The target is a transposase from Eikenella, or possibly one domain of it. Its site is mostly helical, with an acidic side facing the binder and short loops at the edges. The binder is a nanobody, and both chains are numbered sequentially. Every structure and effect here is predicted; none comes from a binding measurement.

Target: MIDSDKELIHNQKLLQTISGVGKTTAAWLLSVLVDIDKFENSKKLISYLGLSPVIKDSGTSVRQAKISKMGDKKVRKALYYPARAACLRSKLWRPWFEQKIKQGKHPKQVYILMMCKIVKYAYAVIKTGQPFDENRHKPA

Starting nanobody: QVQLVESGGGLVQAGGSLRLSCAASGFTIDVGRLAWYRQAPGKEREWVAAINLGTGGTKYADSVKGRFTISRDNAKNTVYLQMNSLKPEDTAVYYCYVYLGDNYWGQGTQVTVSA

Here is the predicted structure of the unmutated complex.
């Protein structure tokens, strides 16, 4: 087996440990993360993808000049609906989603936050070589 | 805790070789991903090479493929960058980097390649 094939299989397995990330989303993430070393941290990767992790009142927190100019359709196709499905159907993320709604966040803002979380956790599992663990990755 | 210390930089003639060392402390180099970056004066820091410490897999930037080799010695908790066939454009400060939930950078070691 070629060493690159072993790394791809390993990384795809790691990505799928993230709750809400299925085979298709993991494959897309893997294609983006082939260049993971070009990004010094997950914030730079998120910025490169044209996502904004900052939430503001009134649902204007997604500043997507890069998304709309850098192929926002591809990023949206790859992550938005998997993120929405994770928010609505994942046993781990549904309670988090509902809490954000109770706090007054607009659902679309929360889906974009979930897109950022997926990218952040994808970056972490690839960089650390450790599977996703909700306790290890939980906010304080 | 987590600390990375680079060494092995210096002045070398074009065509020469250097081996950089990244001594790690506060964690064991048997999981994670360690990378070398470099920064020439007035330029942005750029990635050079990486090693997956769990699988042993390596990757290189196109500009250094075939000339640089990243390796490790787990007994010494140290990662190496062997740089062969050096060119003046390889002149830069070289940094060792690891992500372990937070970003850890070494202080850098200067490599200067004279024509």
């Amino acid at each position: 087996m070629i060493d690159s094939d072993k790394e791809l299989i390993h990384n795809q397995k790691l990505l799928q440990t993230i709750s809400g990330v299925g085979k298709t989303t993991a494959a897309w993430l893997l294609s983006v993360l082939v260049d993971i070393d070009k990004f010094e941290n997950s914030k730079k990767l998120i910025s490169y993808l044209g996502l904004s992790p900052v939430i503001k009142d009134s649902g204007t927190s997604v500043r997507q000049a890069k998304i709309s100019k850098m192929g926002d359709k591809k990023v949206r196709k790859a992550l938005y609906y998997p993120a929405r499905a994770a928010c609505l159907r994942s046993k781990l993320w549904r309670p988090w989603f509902e809490q954000k709604i109770k706090q007054g966040k607009h659902p679309k803002q929360v889906y974009i936050l979930m897109m950022c979380k997926i990218v952040k956790y994808a970056y972490a599992v690839i960089k650390t070589g450790q599977p996703f663990d909700e306790n290890r990755h939980k906010p304080a | 805790q987590v600390q990375l210390v680079e060494s092995g930089g210096g002045l070398v003639q074009a065509g020469g070789s250097l081996r950089l060392s990244c001594a790690a402390s506060g964690f064991t180099i048997d999981v994670g991903r360690l990378a070398w970056y470099r920064q020439a004066p007035g330029k942005e820091r750029e990635w050079v090479a990486a090693i997956n410490l769990g699988t042993g897999g390596t990757k290189y930037a196109d500009s250094v493929k075939g000339r640089f080799t990243i390796s490790r010695d787990n007994a010494k908790n140290t990662v190496y960058l062997q740089m062969n066939s050096l060119k003046p454009e390889d002149t830069a400060v070289y940094y060792c980097y690891v992500y372990l939930g937070d970003n850890y950078w070494g202080q850098g070691t200067q490599v200067t390649v004279s024509a």

The site brings together target residues around E7, from V34 to S42, and from Y123 to Q130. Substitutions are always in the nanobody, and the residues they contact belong to the target.

## Design 1: A50P

A50, in CDR2, only grazes D37. With proline here, the nanobody is expected to be a much weaker binder than the start. No reliable pose emerges, perhaps because proline lacks a backbone NH and distorts the strand.

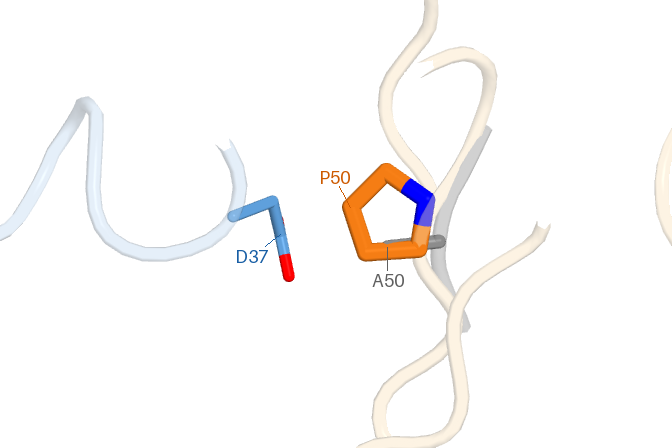
A50P laid onto the earlier pose near D37, with the old side chain gray, the new one orange and target residues blue. Only one of the repeated predictions is pictured each time, with dashes for its possible hydrogen bonds; the text follows the consensus of the predictions, so the two can differ.

## Design 2: V31T

V31, in CDR1, lies loosely against T128 and Q130. The threonine version is expected to be a stronger binder and becomes the current lead. T31 hydrogen-bonds to the G129 backbone, and framework R45 gains a salt bridge with E40. Threonine keeps valine's shape but adds a hydroxyl, which probably suits this polar edge.

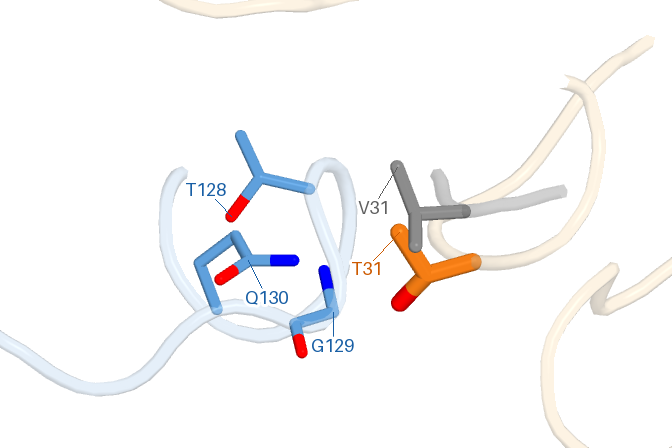
V31T beside target T128, G129 and Q130.

## Design 3: L100W

In CDR3, L100 makes slight contact with T128. Tryptophan gives what is expected to be a stronger binder, and it is carried forward. W100 packs against T128 and Q130, while binder T31 gains a hydrogen bond to Q130. The broad indole likely covers surface that leucine cannot reach.

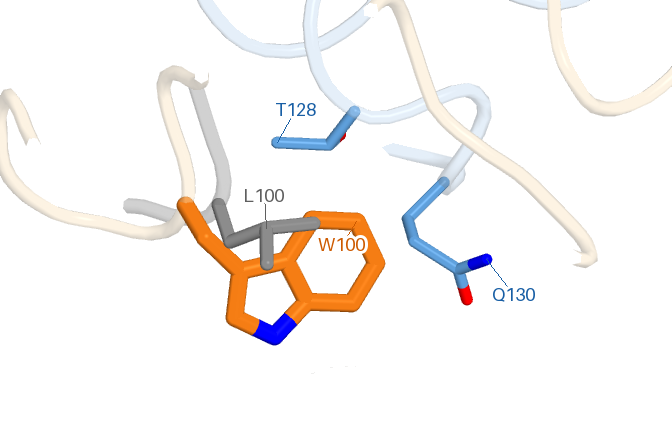
L100W with target T128 and Q130.

## Design 4: T31E

In the current lead, T31 hydrogen-bonds to Q130 and the T128 backbone. A weaker binder is expected with glutamate, so threonine stays. E31 keeps only the Q130 bond. A long, charged side chain may fit poorly so close to the target's backbone.

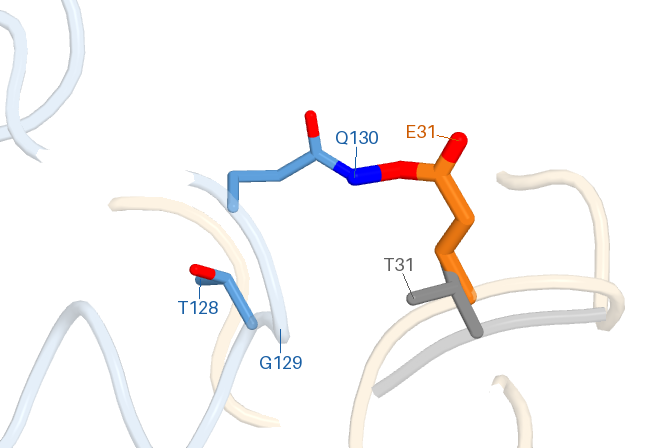
T31E near target T128, G129 and Q130.

## Design 5: W100Y

Tyrosine replaces the tryptophan resting on T128 and Q130. This design is expected to be a far weaker binder and is dropped. It has no dependable pose. A smaller ring may cover less surface, but that hardly explains such a loss, since the earlier leucine does allow a pose.

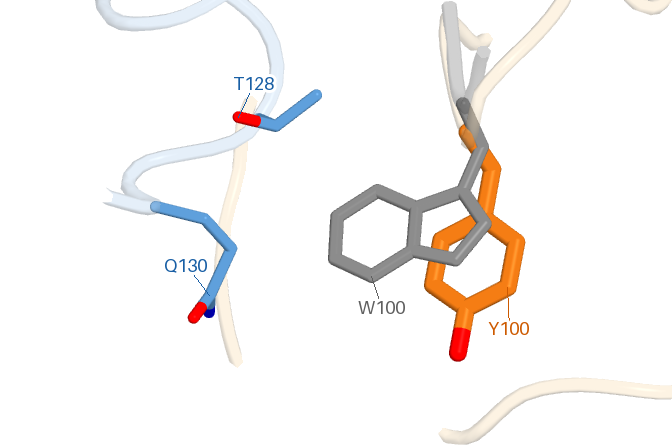
W100Y beside target T128 and Q130.

## Design 6: T31N and A50V

These substitutions replace T31, bonded to T128 and Q130, and A50, at the fringe of D37. Predicted binding is about the same, and neither is kept. N31 rests against G129 without those hydrogen bonds, and V50 packs against D37. Binder R33 shifts its packing from D37 to I126, while framework Y37 and W47 pick up E40 and K38, respectively. Gains may offset losses, but the two effects cannot be separated.

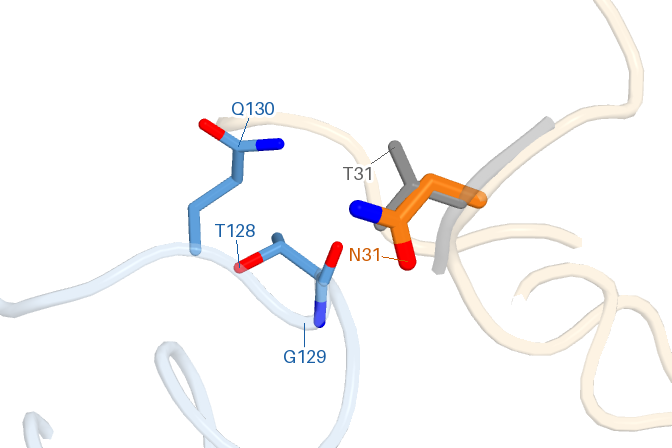
T31N with target T128, G129 and Q130.

## Design 7: R33N

R33, in CDR1, forms a salt bridge with D37, packs against D37 and K127, and makes a backbone hydrogen bond with K127. The asparagine variant is expected to be a much weaker binder, so arginine remains. No convincing complex is predicted. Short and neutral, asparagine presumably cannot replace arginine's reach or charge.

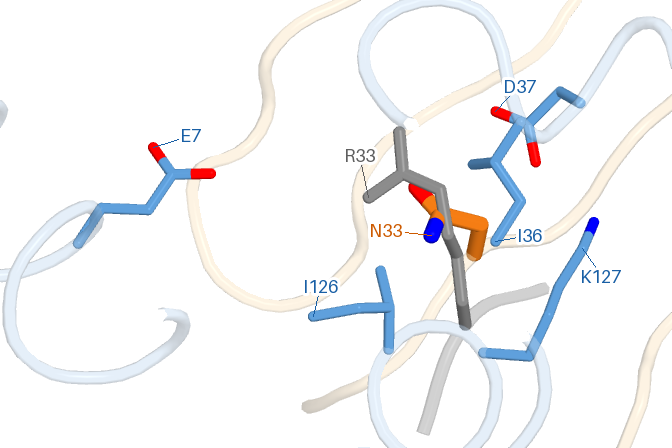
R33N among target E7, I36, D37, I126 and K127.

## Design 8: Y99F

Y99, in CDR3, lies across Y123, A124, K127 and T128. With phenylalanine, the design is expected to be neither a stronger nor a weaker binder, and the current lead stands. F99 covers the same residues, suggesting that the ring does the work and the hydroxyl adds little.

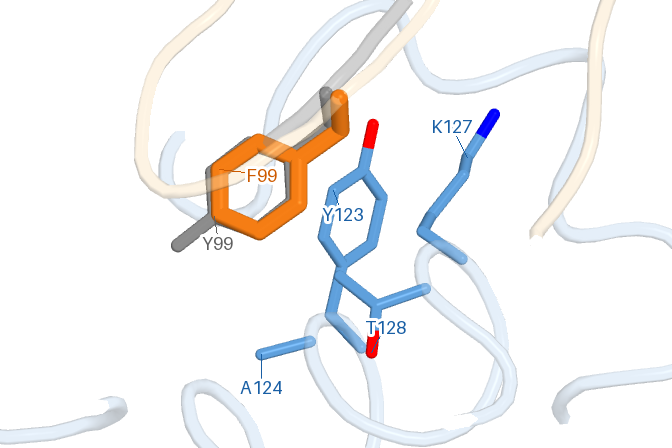
Y99F against target Y123, A124, K127 and T128.

## Design 9: N103D

N103, in CDR3, brushes E40 and N41. Aspartate is expected to make a stronger binder, and this design becomes the current lead. D103 touches E40, N41 and Y123 only lightly, and binder R45 now packs against E40. These contacts do not clearly explain the gain, especially with an acidic target residue so near.

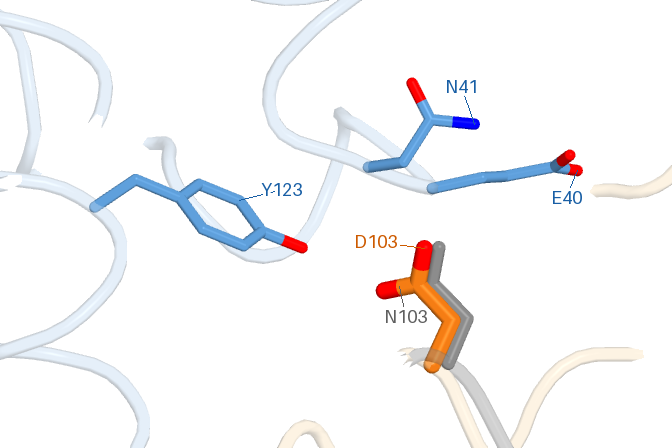
N103D near target E40, N41 and Y123.

## Design 10: R33N

The same substitution is now made in the current lead, where R33 forms salt bridges with both E7 and D37 and still contacts K127. Again a far weaker binder is expected, and arginine stays. The pose is unreliable, so the gain from D103 apparently cannot cover the loss.

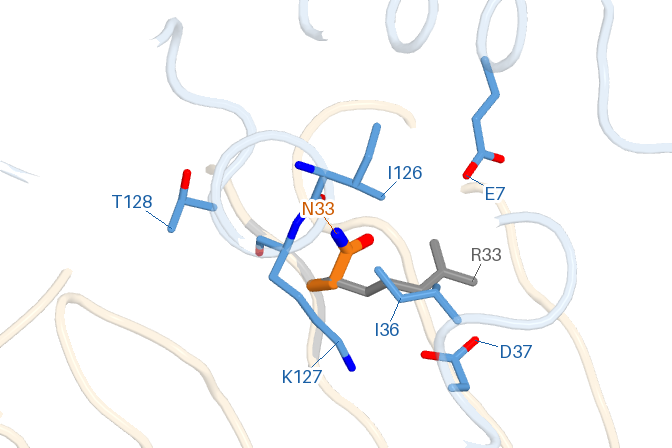
R33N laid onto the earlier pose, with target E7, I36, D37, I126, K127 and T128.

## Design 11: D103R

Arginine replaces D103, which sits lightly by E40, N41 and Y123. The result is expected to be a weaker binder and is set aside. R103 packs against N41 but forms no salt bridge with E40. Binder Y37, A50 and T55 gain contacts, while the hydrogen bonds from T31 to Q130 and Y97 to Y123 disappear, as does R33's packing on D37. The long side chain may shift the whole pose.

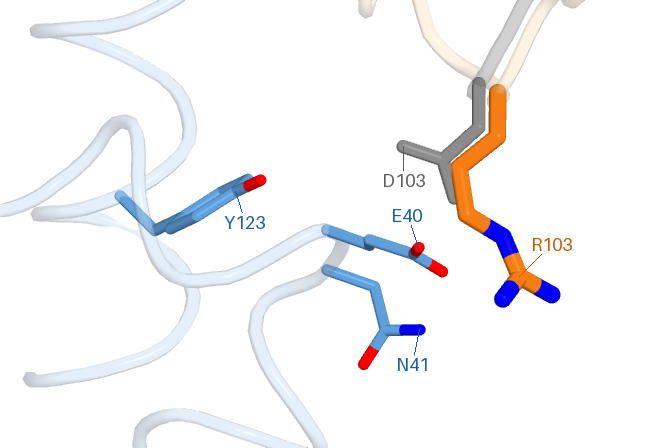
D103R beside target E40, N41 and Y123.

## Design 12: R33E

Glutamate takes the place of the arginine that pairs with E7 and D37 and contacts K127. This is expected to be a much weaker binder, and the current lead is unchanged. No credible pose is found. A carboxylate would likely repel both acidic partners, and the asparagine results suggest that losing arginine is already costly.

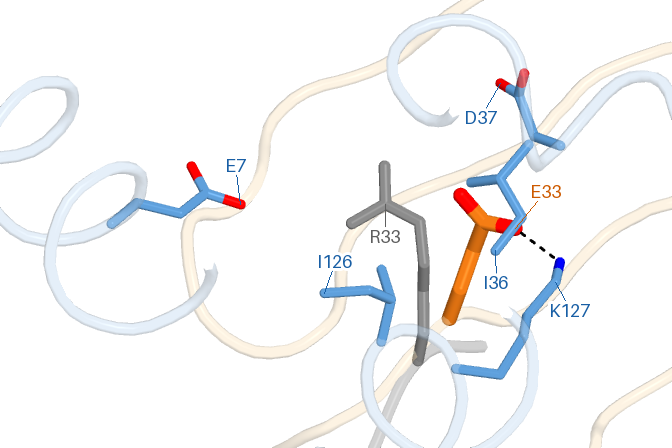
R33E among target E7, I36, D37, I126 and K127.

## Design 13: G32A and T55V

G32, in CDR1, makes a backbone hydrogen bond with T128, and T55, in CDR2, packs against H10. Together the substitutions are expected to give a stronger binder, so both are carried forward. A32 loses that bond and only skims K127 and T128, while V55 packs against E7 as well as H10. Binder T31 gains packing with G129, and R45 loses its packing with E40. Valine may cover the helix better, or alanine may stiffen CDR1; neither is tested alone.

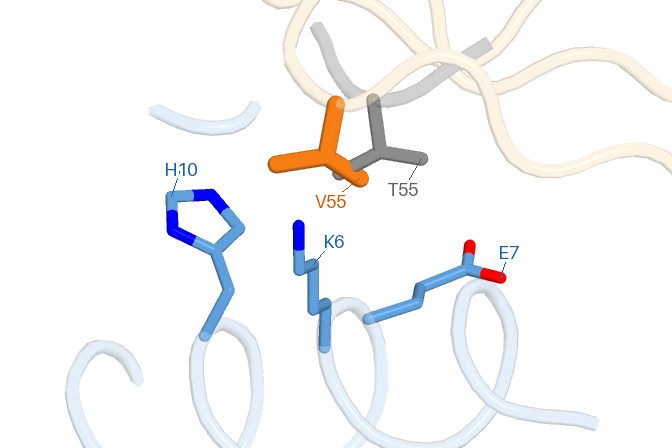
T55V against target K6, E7 and H10.

## Design 14: T31I

T31 now packs against G129 and hydrogen-bonds to Q130 and the T128 backbone. With isoleucine, a far weaker binder is expected, so threonine is retained. I31 packs against G129 and Q130 without hydrogen bonds. Its nonpolar bulk may crowd this polar edge.

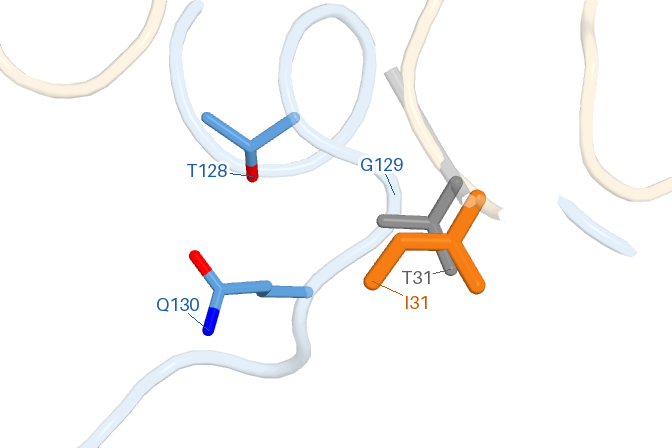
T31I beside target T128, G129 and Q130.

## Design 15: W100D and G101W

W100 covers T128 and Q130, while its CDR3 neighbour G101 scarcely reaches T128. Changing both is expected to yield a weaker binder, and neither change is kept. D100 retains only a faint contact with T128, whereas W101 packs against Y121, A124, T128 and H137. The new packing may not repay the loss of the indole at 100 or the flexible glycine at 101.

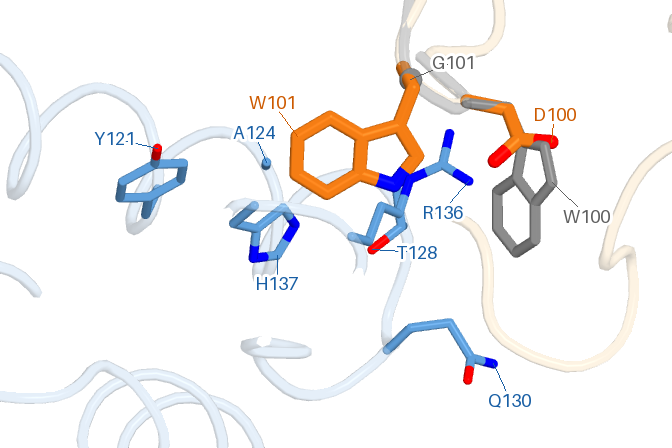
W100D and G101W with target Y121, A124, T128, Q130, R136 and H137.

## Design 16: G57S and Y97Q

G57, in CDR2, makes marginal contact with E7, and Y97, in CDR3, hydrogen-bonds to Y123 and the E40 backbone. The double variant is expected to be a stronger binder and takes over as the current lead. S57 packs against E7 and hydrogen-bonds to it. Q97 bonds to K127 instead of tyrosine's partners, and binder D103 gains a hydrogen bond to Y123. Better-matched polar groups probably help, though credit cannot be assigned to either substitution.

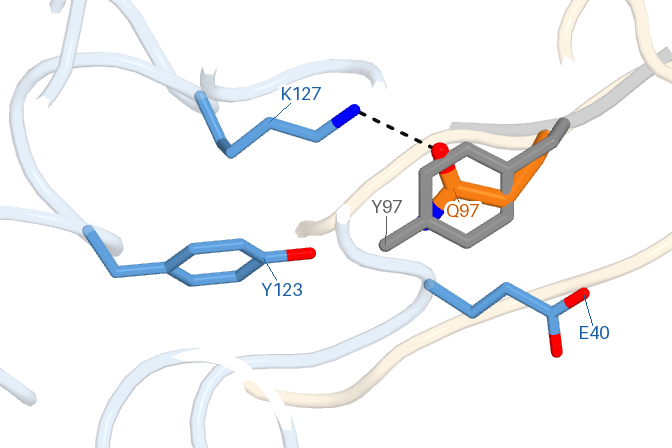
Y97Q among target E40, Y123 and K127.

## Design 17: K59R

K59, in CDR2, hydrogen-bonds to the V34 backbone. Arginine is expected to give a binder of similar strength, so lysine stays. R59 keeps that bond and adds a salt bridge with D35, while binder R33 loses its packing with D37. These may cancel, or the new bridge may be worth little in water.

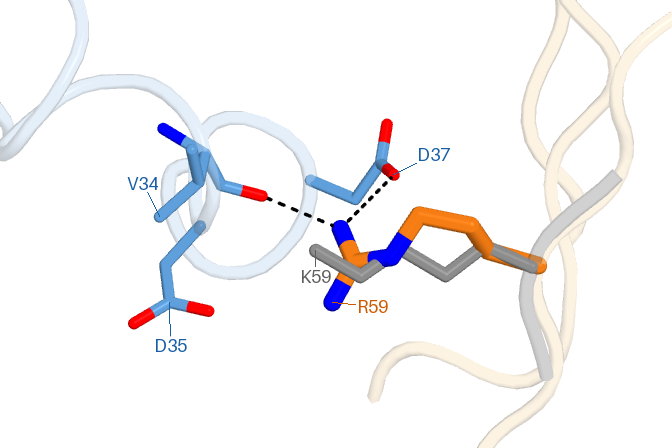
K59R near target V34, D35 and D37.

## Design 18: T31P

Proline replaces T31, which bonds to T128 and Q130 and rests against G129. Expected binding strength is essentially unchanged, and the current lead stands. P31 keeps only the G129 packing, while binder A32 now packs against T128. Threonine's hydrogen bonds thus seem replaceable, perhaps because proline holds the loop in a suitable shape.

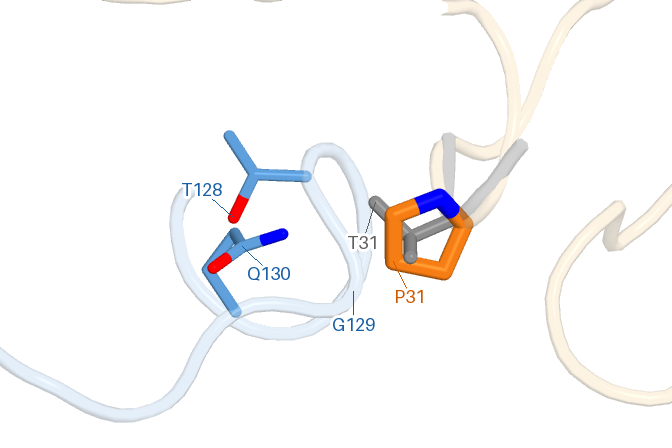
T31P beside target T128, G129 and Q130.

## What this target wants

The best design overall is design 16, which carries V31T, G32A, T55V, G57S, Y97Q, L100W and N103D. It is expected to be a much stronger binder than the start, and its interface is predicted with confidence.

Final nanobody: QVQLVESGGGLVQAGGSLRLSCAASGFTIDTARLAWYRQAPGKEREWVAAINLGVGSTKYADSVKGRFTISRDNAKNTVYLQMNSLKPEDTAVYYCQVYWGDDYWGQGTQVTVSA

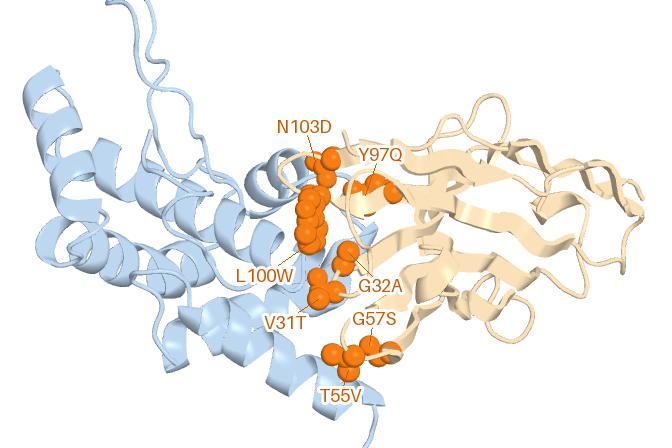
The final complex, with the target pale blue, the binder pale orange and the side chains that differ from the start as orange spheres.

The predictions favor arginine at binder position 33, pairing with target E7 and D37. They also favor aromatic cover around target T128: tyrosine or phenylalanine at 99, and tryptophan at 100. Position 31 does well with threonine and tolerates proline, while 103 prefers aspartate, and 59 accepts lysine or arginine.

V55 and S57 meet the helix bearing target E7, and Q97 bonds to target K127, but these substitutions and A32 are supported only in the pairs tested. Framework Y37, R45, W47 and W105 hold target D37 and E40, and N52 bonds to target E7, although none is varied.

The predictions argue against asparagine or glutamate at 33, proline at 50, isoleucine or glutamate at 31, tyrosine at 100, arginine at 103, and trading the tryptophan at 100 for aspartate with a tryptophan at 101.